Side-chain changes in a nanobody against succinate dehydrogenase assembly factor 2

The target is mitochondrial succinate dehydrogenase assembly factor 2 from Rhabditomorpha.

Target sequence: MRFLSRECFDYPLLVCARLLYQSKKRGILENDILIGDFGDKYVNKMDRETLKAYDTLINGDIMEWDLYYYMSGKEEPPAEIANSSAFQLLKKFVDEREFAKTKNL

Starting nanobody, numbered sequentially and not by an antibody scheme: QVQLQESGGGLVQPGGSLRLSCAASGDVASIRDMGWYRQSPGKQRELVATIFSSGNTFHVYSVKGRFTISRENAKNAWYLQMNSLKPEDTGVYYCHAELRSGPSSWGQGTQVTVSS

Computed backbone of the complex, before any changes:
């Protein structure tokens, strides 16, 4: 069993460990970093409903490059993805990360 | 540009309640998401709750059931209702506006102190 945070209270510890692992193993470099860092920060803070939405988001039928374009704002996601609370939180994280990088230039 | 001003902080006993307010001015139509963050002494600023333009909300698990983020469109105001306060909730609370385009905005912060 992978390392799990004590803060994964609303969902089986095995699911949180799986999602943390899957967040870091996306298959394209940018998503390994962006989704991996997001997972490290937020998976252990999600309630059950948000964890289910996140599982659907990162393990669904979305191609990895499409997910990158949606979360980076380069392409508008379908309404189903755009309205996902997990996607909205991910998009917020990515936007805050990109703004912080710009500010340091 | 969006300017944010927090209010409603203070000193409260454990189990008490506070309601934080964030008033927005300027280009408020450009706001996509509003969030409340807190910074405890010696720790990094962390997200507490956010409300998205869709109306969806997210609360970190440690405050779920105790804190509620909301908005009042007529007043361009956002709120954090904080109930069942604990000493661990002590910190400076900031409102934050994520814009549809352009740099995000932060308020100046309001102190919340929960002390027995």
């Amino acid at each position: 069993m992978r390392f799990l945070s004590r803060e994964c209270f609303d969902y089986p510890l095995l699911v949180c460990a799986r999602l943390l692992y899957q967040s870091k193993k996306r298959g394209i470099l940018e998503n390994d970093i962006l989704i991996g860092d997001f997972g490290d920060k937020y998976v252990n803070k999600m309630d059950r409903e948000t964890l289910k939405a996140y599982d659907t988001l990162i393990n669904g039928d979305i191609m990895e490059w499409d997910l990158y374009y949606y979360m980076s704002g380069k392409e508008e996601p379908p309404a189903e993805i755009a309205n996902s609370s997990a996607f909205q939180l991910l998009k917020k994280f990515v936007d805050e990360r990109e703004f912080a990088k710009t500010k340091n230039l | 540009q969006v300017q944010l001003q927090e209010s409603g902080g203070g000193l409260v006993q454990p189990g008490g309640s506070l309601r934080l307010s964030c008033a927005a001015s300027g280009d408020v139509a450009s706001i996509r998401d509003m969030g409340w963050y807190r910074q405890s002494p010696g720790k990094q600023r962390e997200l507490v709750a956010t409300i998205f333009s869709s109306g969806n909300t997210f609360h970190v698990y440690s405050v779920k059931g105790r804190f509620t983020i909301s908005r009042e469109n007529a007043k361009n105001a956002w709120y954090l209702q904080m109930n069942s306060l604990k000493p661990e909730d002590t910190g400076v609370y900031y409102c934050h506006a994520e814009l549809r385009s352009g740099p995000s905005s932060w308020g100046q912060g309001t102190q919340v102190t929960v002390s027995s």

Every structure and binding outcome here comes from computation, and none has been measured.

The first candidate changes G to R at position 102, in the binder's CDR3 loop. If this arginine is engineered in, the target is predicted to find the binder about as good a partner as before. Neither residue keeps a steady contact with the target, which may explain the tolerance, although binder Y61 loses its packing against target F9. The starting design remains the incumbent, the best design so far and the basis for the next change.

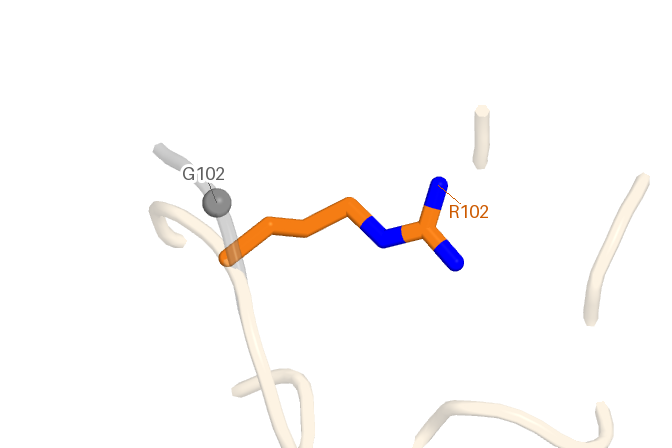
G to R at position 102, with the old side chain gray and the new one orange; target residues, blue in other close-ups, are too distant to draw. Dashes in these pictures mark polar contacts in a single prediction; the text goes by what most predictions agree on, which may be fewer bonds.

For T to K at binder position 50, in CDR2, the model expects binding to fall sharply. The threonine packs against target K92, whereas the lysine variant cannot be placed reliably. A longer, positive side chain may both crowd and repel K92. The threonine stays.

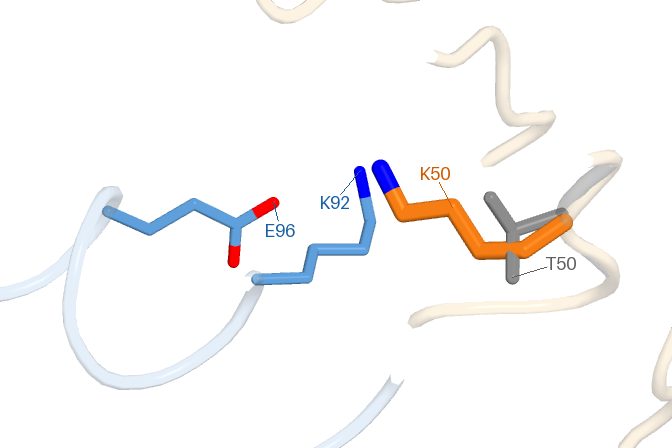
T to K at position 50, laid onto the incumbent's pose, with target K92 and E96.

The variant with N to L at position 56, in CDR2, shows poorer predicted binding and is set aside. The asparagine hydrogen-bonds to target Q88 and the backbone of target N83. The variant's pose is uncertain, but a leucine side chain can make neither bond, a likely reason for the loss.

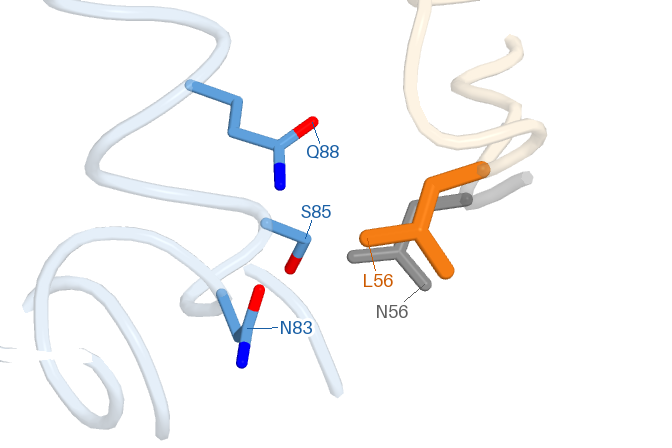
N to L at position 56, with target N83, S85 and Q88.

Changing R to T at position 32, in CDR1, gives greatly reduced predicted binding. The arginine forms a salt bridge with target D95, despite the like charge of target K91 nearby. No dependable pose emerges with threonine, which is short and neutral and cannot replace that bridge. The incumbent stands.

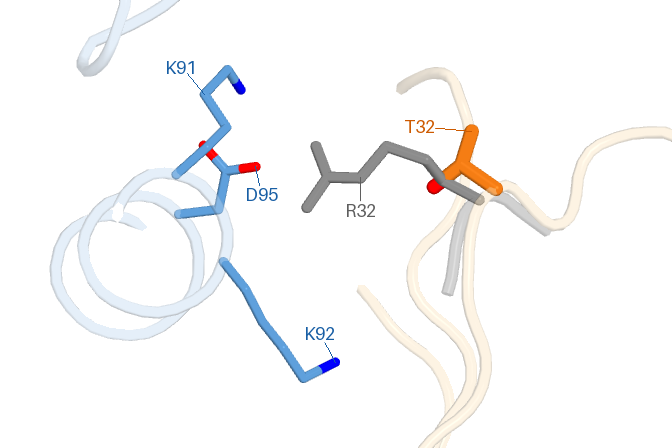
R to T at position 32, with target K91, K92 and D95.

With S to H at position 54, in CDR2, the binder is expected to hold the target less firmly. The serine hydrogen-bonds to target Q88. A histidine ring may fit that space poorly, though the variant's placement is too uncertain to tell. The change is dropped.

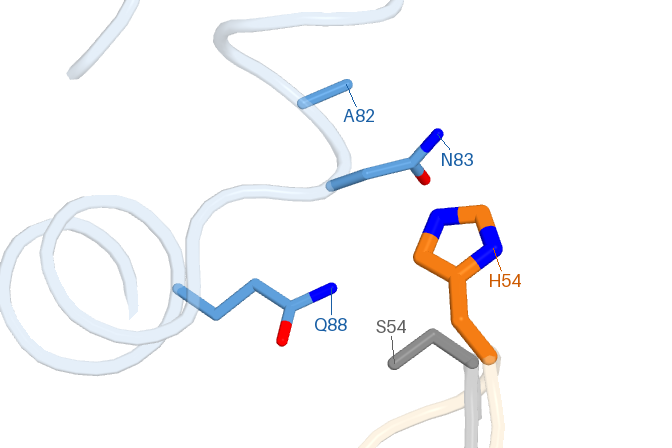
S to H at position 54, with target A82, N83 and Q88.

If N to H at position 56 is engineered in, the target is predicted to find the binder a much looser partner. The model cannot settle how this variant sits. Histidine is polar, yet like leucine it falls short, suggesting that the bonds to target N83 and Q88 depend on the size and geometry of asparagine's amide. The binder keeps N56.

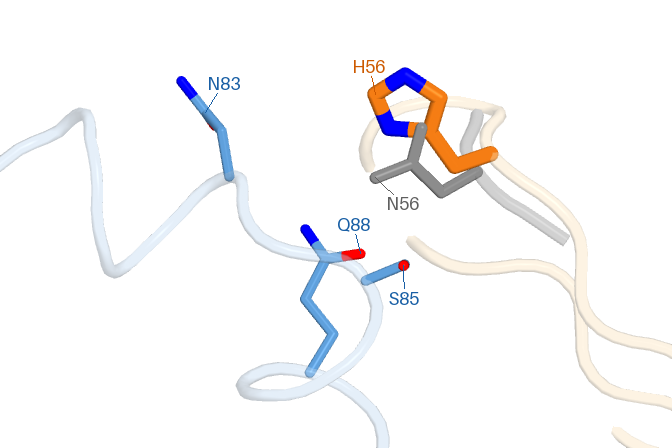
N to H at position 56, laid onto the incumbent's pose, with target N83, S85 and Q88.

For R to Y at position 32, the model expects binding to drop steeply. Tyrosine offers bulk and a hydroxyl but no positive charge for target D95, and the resulting pose is unreliable. Size alone seems a poor substitute for arginine, which stays.

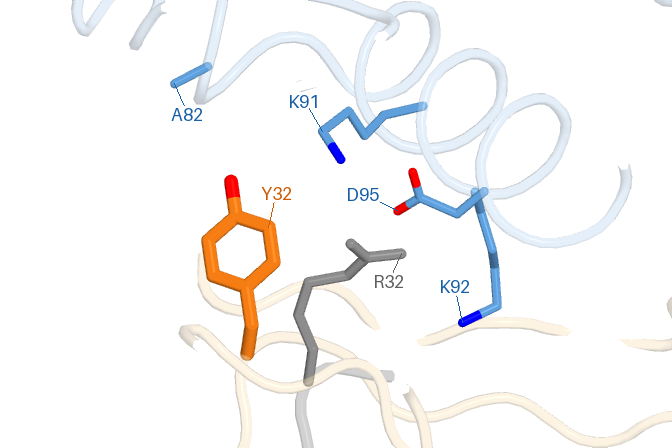
R to Y at position 32, with target A82, K91, K92 and D95.

The candidate with F to T at position 52, in CDR2, shows far poorer predicted binding and is discarded. The phenylalanine lies against target Q88, L89 and K92; even polar residues have carbon stretches on which a ring can rest. Threonine probably covers too little of this surface, though its own contacts remain unclear.

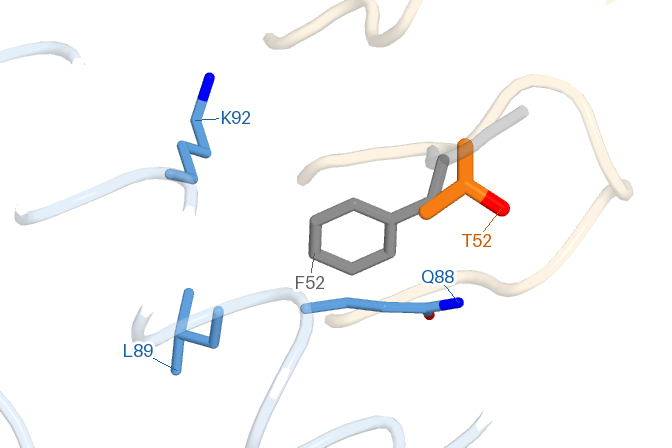
F to T at position 52, laid onto the incumbent's pose, with target Q88, L89 and K92.

Changing F to H at position 58, in CDR2, gives much weaker computed binding. The phenylalanine packs against the target's T50 and L89, while the variant has no trustworthy placement. Histidine keeps a ring, but a smaller and more polar one that presumably suits this patch less well. The binder retains F58.

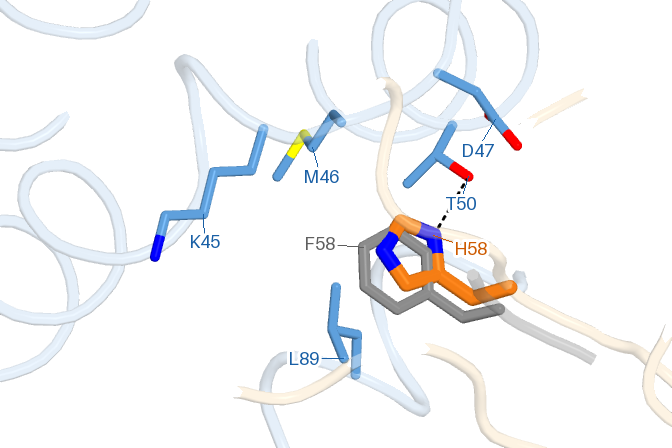
F to H at position 58, with target K45, M46, D47, T50 and L89.

With R to G at position 32, the binder is predicted to hold the target less firmly, so the incumbent stands. Glycine makes no lasting target contact, and the bridge to target D95 disappears. Elsewhere, binder E98 gains a salt bridge with target K92, and binder Y61 stops packing against target F9. The contacts do not establish why glycine costs less than threonine or tyrosine.

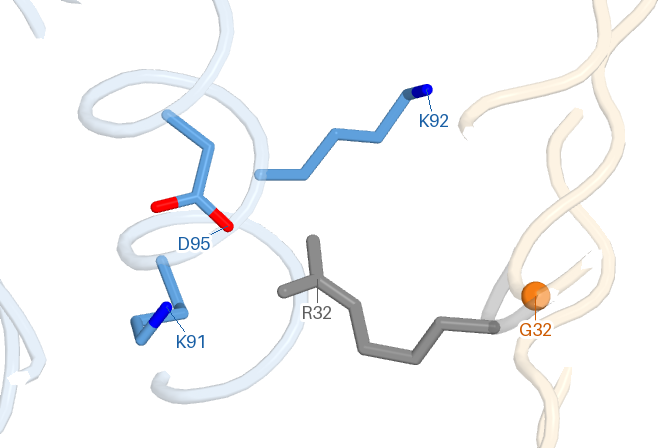
R to G at position 32, with target K91, K92 and D95.

If S to N at position 54 is engineered in, the target is predicted to find the binder a much tighter partner. Asparagine keeps the hydrogen bond to target Q88 and also bonds to target N83, while binder Y37, in the framework, gains packing against target K92. The amide apparently reaches farther than serine's hydroxyl without the bulk of histidine. This candidate becomes the incumbent.

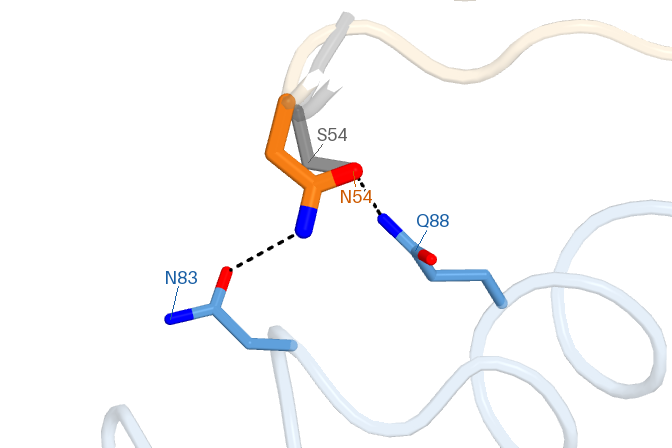
S to N at position 54, with target N83 and Q88.

For F to Q at position 52, the model expects binding to fall far below that of the new incumbent. There the ring rests on target Q88 and L89; with glutamine, the arrangement of the complex is in doubt. Together with the threonine result, this suggests a need for a broad nonpolar face. The phenylalanine stays.

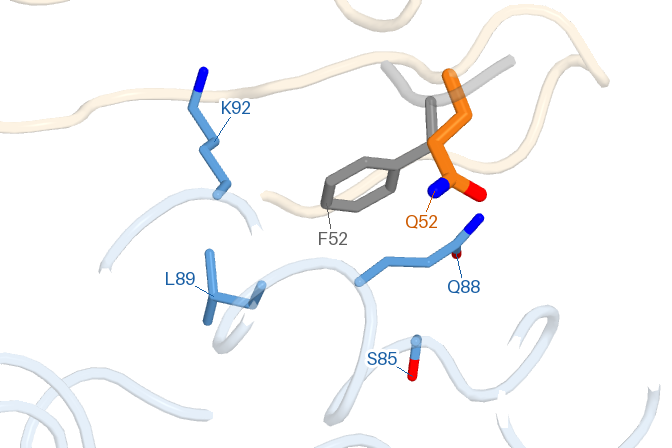
F to Q at position 52, laid onto the incumbent's pose, with target S85, Q88, L89 and K92.

The variant with R to K at position 32 shows far poorer predicted binding and is not kept. Like arginine, lysine bridges to target D95 and lies near target K91, so the local contacts do not explain the result. The cost may arise elsewhere: binder F52 and H96 lose their packing against target L89 and E96 respectively, and binder Y61 loses a hydrogen bond to target D10, although binder E98 gains a salt bridge with target K92.

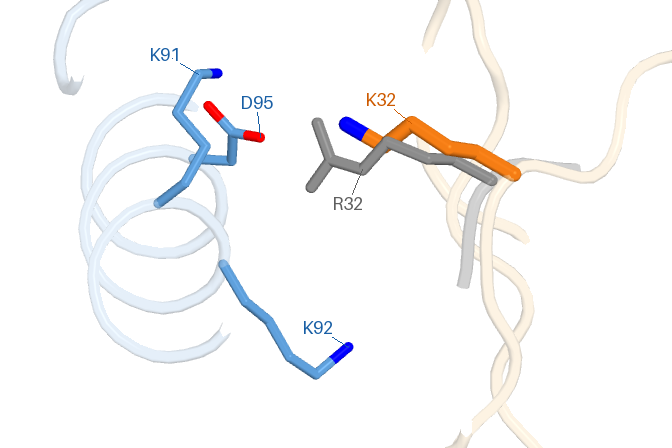
R to K at position 32, with target K91, K92 and D95.

Changing E to L at position 98, in CDR3, gives improved predicted binding. The glutamate sits close to target D95 and E96, both negative like itself, whereas leucine packs against target K92, D95 and F99. Relief of repulsion and the new packing probably both help, even though binder Y37 no longer packs against target K92. This candidate, carrying N54 and L98, becomes the incumbent.

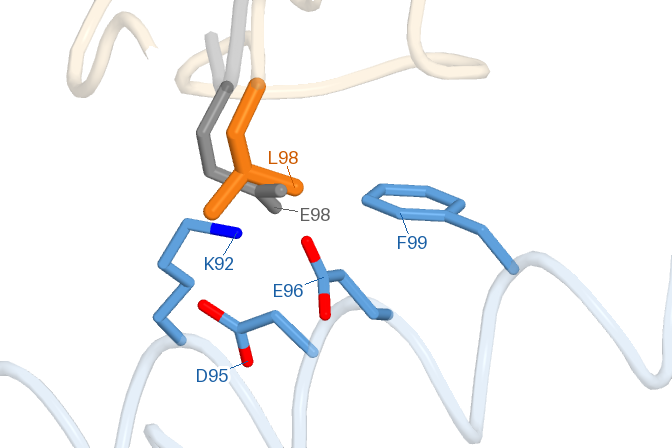
E to L at position 98, with target K92, D95, E96 and F99.

With F to K at position 58, the binder is expected to hold the target far less firmly. The incumbent's ring lies against the target's M46, T50 and L89, and no convincing pose is found with lysine. This largely nonpolar patch seems to suit a charge no better than it suits histidine. The change is dropped.

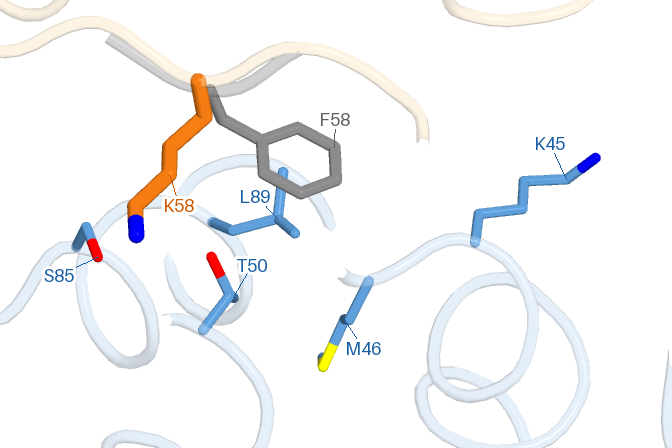
F to K at position 58, laid onto the incumbent's pose, with target K45, M46, T50, S85 and L89.

If L to V at position 98 is engineered in, the target is predicted to find the binder a looser partner. Where leucine packs against target K92, D95 and F99, valine only grazes target K92 and E96. Binder P103 picks up packing against target F99, evidently without making up the loss. Valine is nonpolar too but appears too short, so leucine stays.

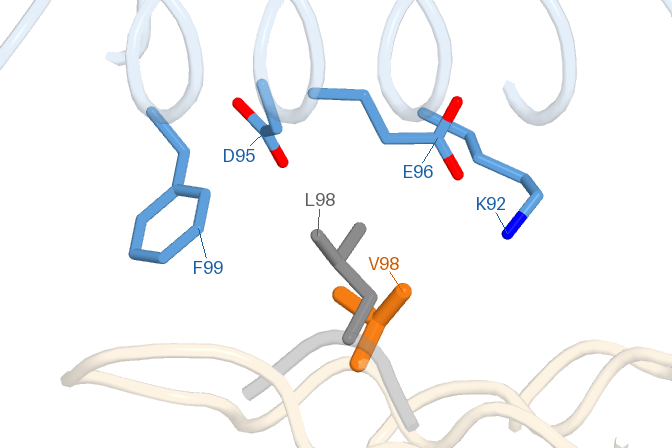
L to V at position 98, with target K92, D95, E96 and F99.

The best design overall carries S to N at position 54 and E to L at position 98. It is predicted to bind far better than the starting nanobody, and its interface is modelled with confidence.

Final sequence: QVQLQESGGGLVQPGGSLRLSCAASGDVASIRDMGWYRQSPGKQRELVATIFSNGNTFHVYSVKGRFTISRENAKNAWYLQMNSLKPEDTGVYYCHALLRSGPSSWGQGTQVTVSS

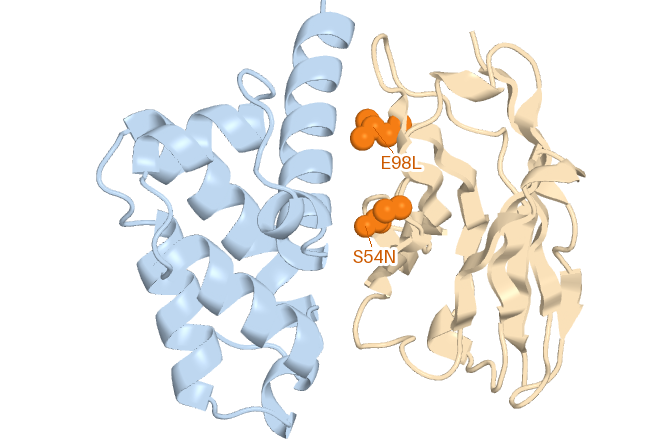
The whole final complex, with the target pale blue, the binder pale orange and the changed side chains, N54 and L98, as orange spheres.

Against this target, the predictions favor a CDR2 that combines compact amides with aromatic rings: binder N54 and N56 to hydrogen-bond with target N83 and Q88, and binder F52 and F58 to cover the surface around target L89. They also favor a small threonine at binder position 50 against target K92, arginine specifically at binder position 32 opposite target D95, and a nonpolar side chain with leucine's reach at binder position 98. The binder's framework adds contacts through Y37, E46, L47, V60, Y61 and K64, as does H96 in CDR3, though no candidate tests these positions.

The predictions disfavor polar or charged replacements for the binder's F52 and F58, histidine at 54 or 56, leucine at 56, lysine at 50, and an acidic or shortened side chain at 98. Every replacement tried for binder R32 lowers predicted binding, even lysine, which keeps the charge.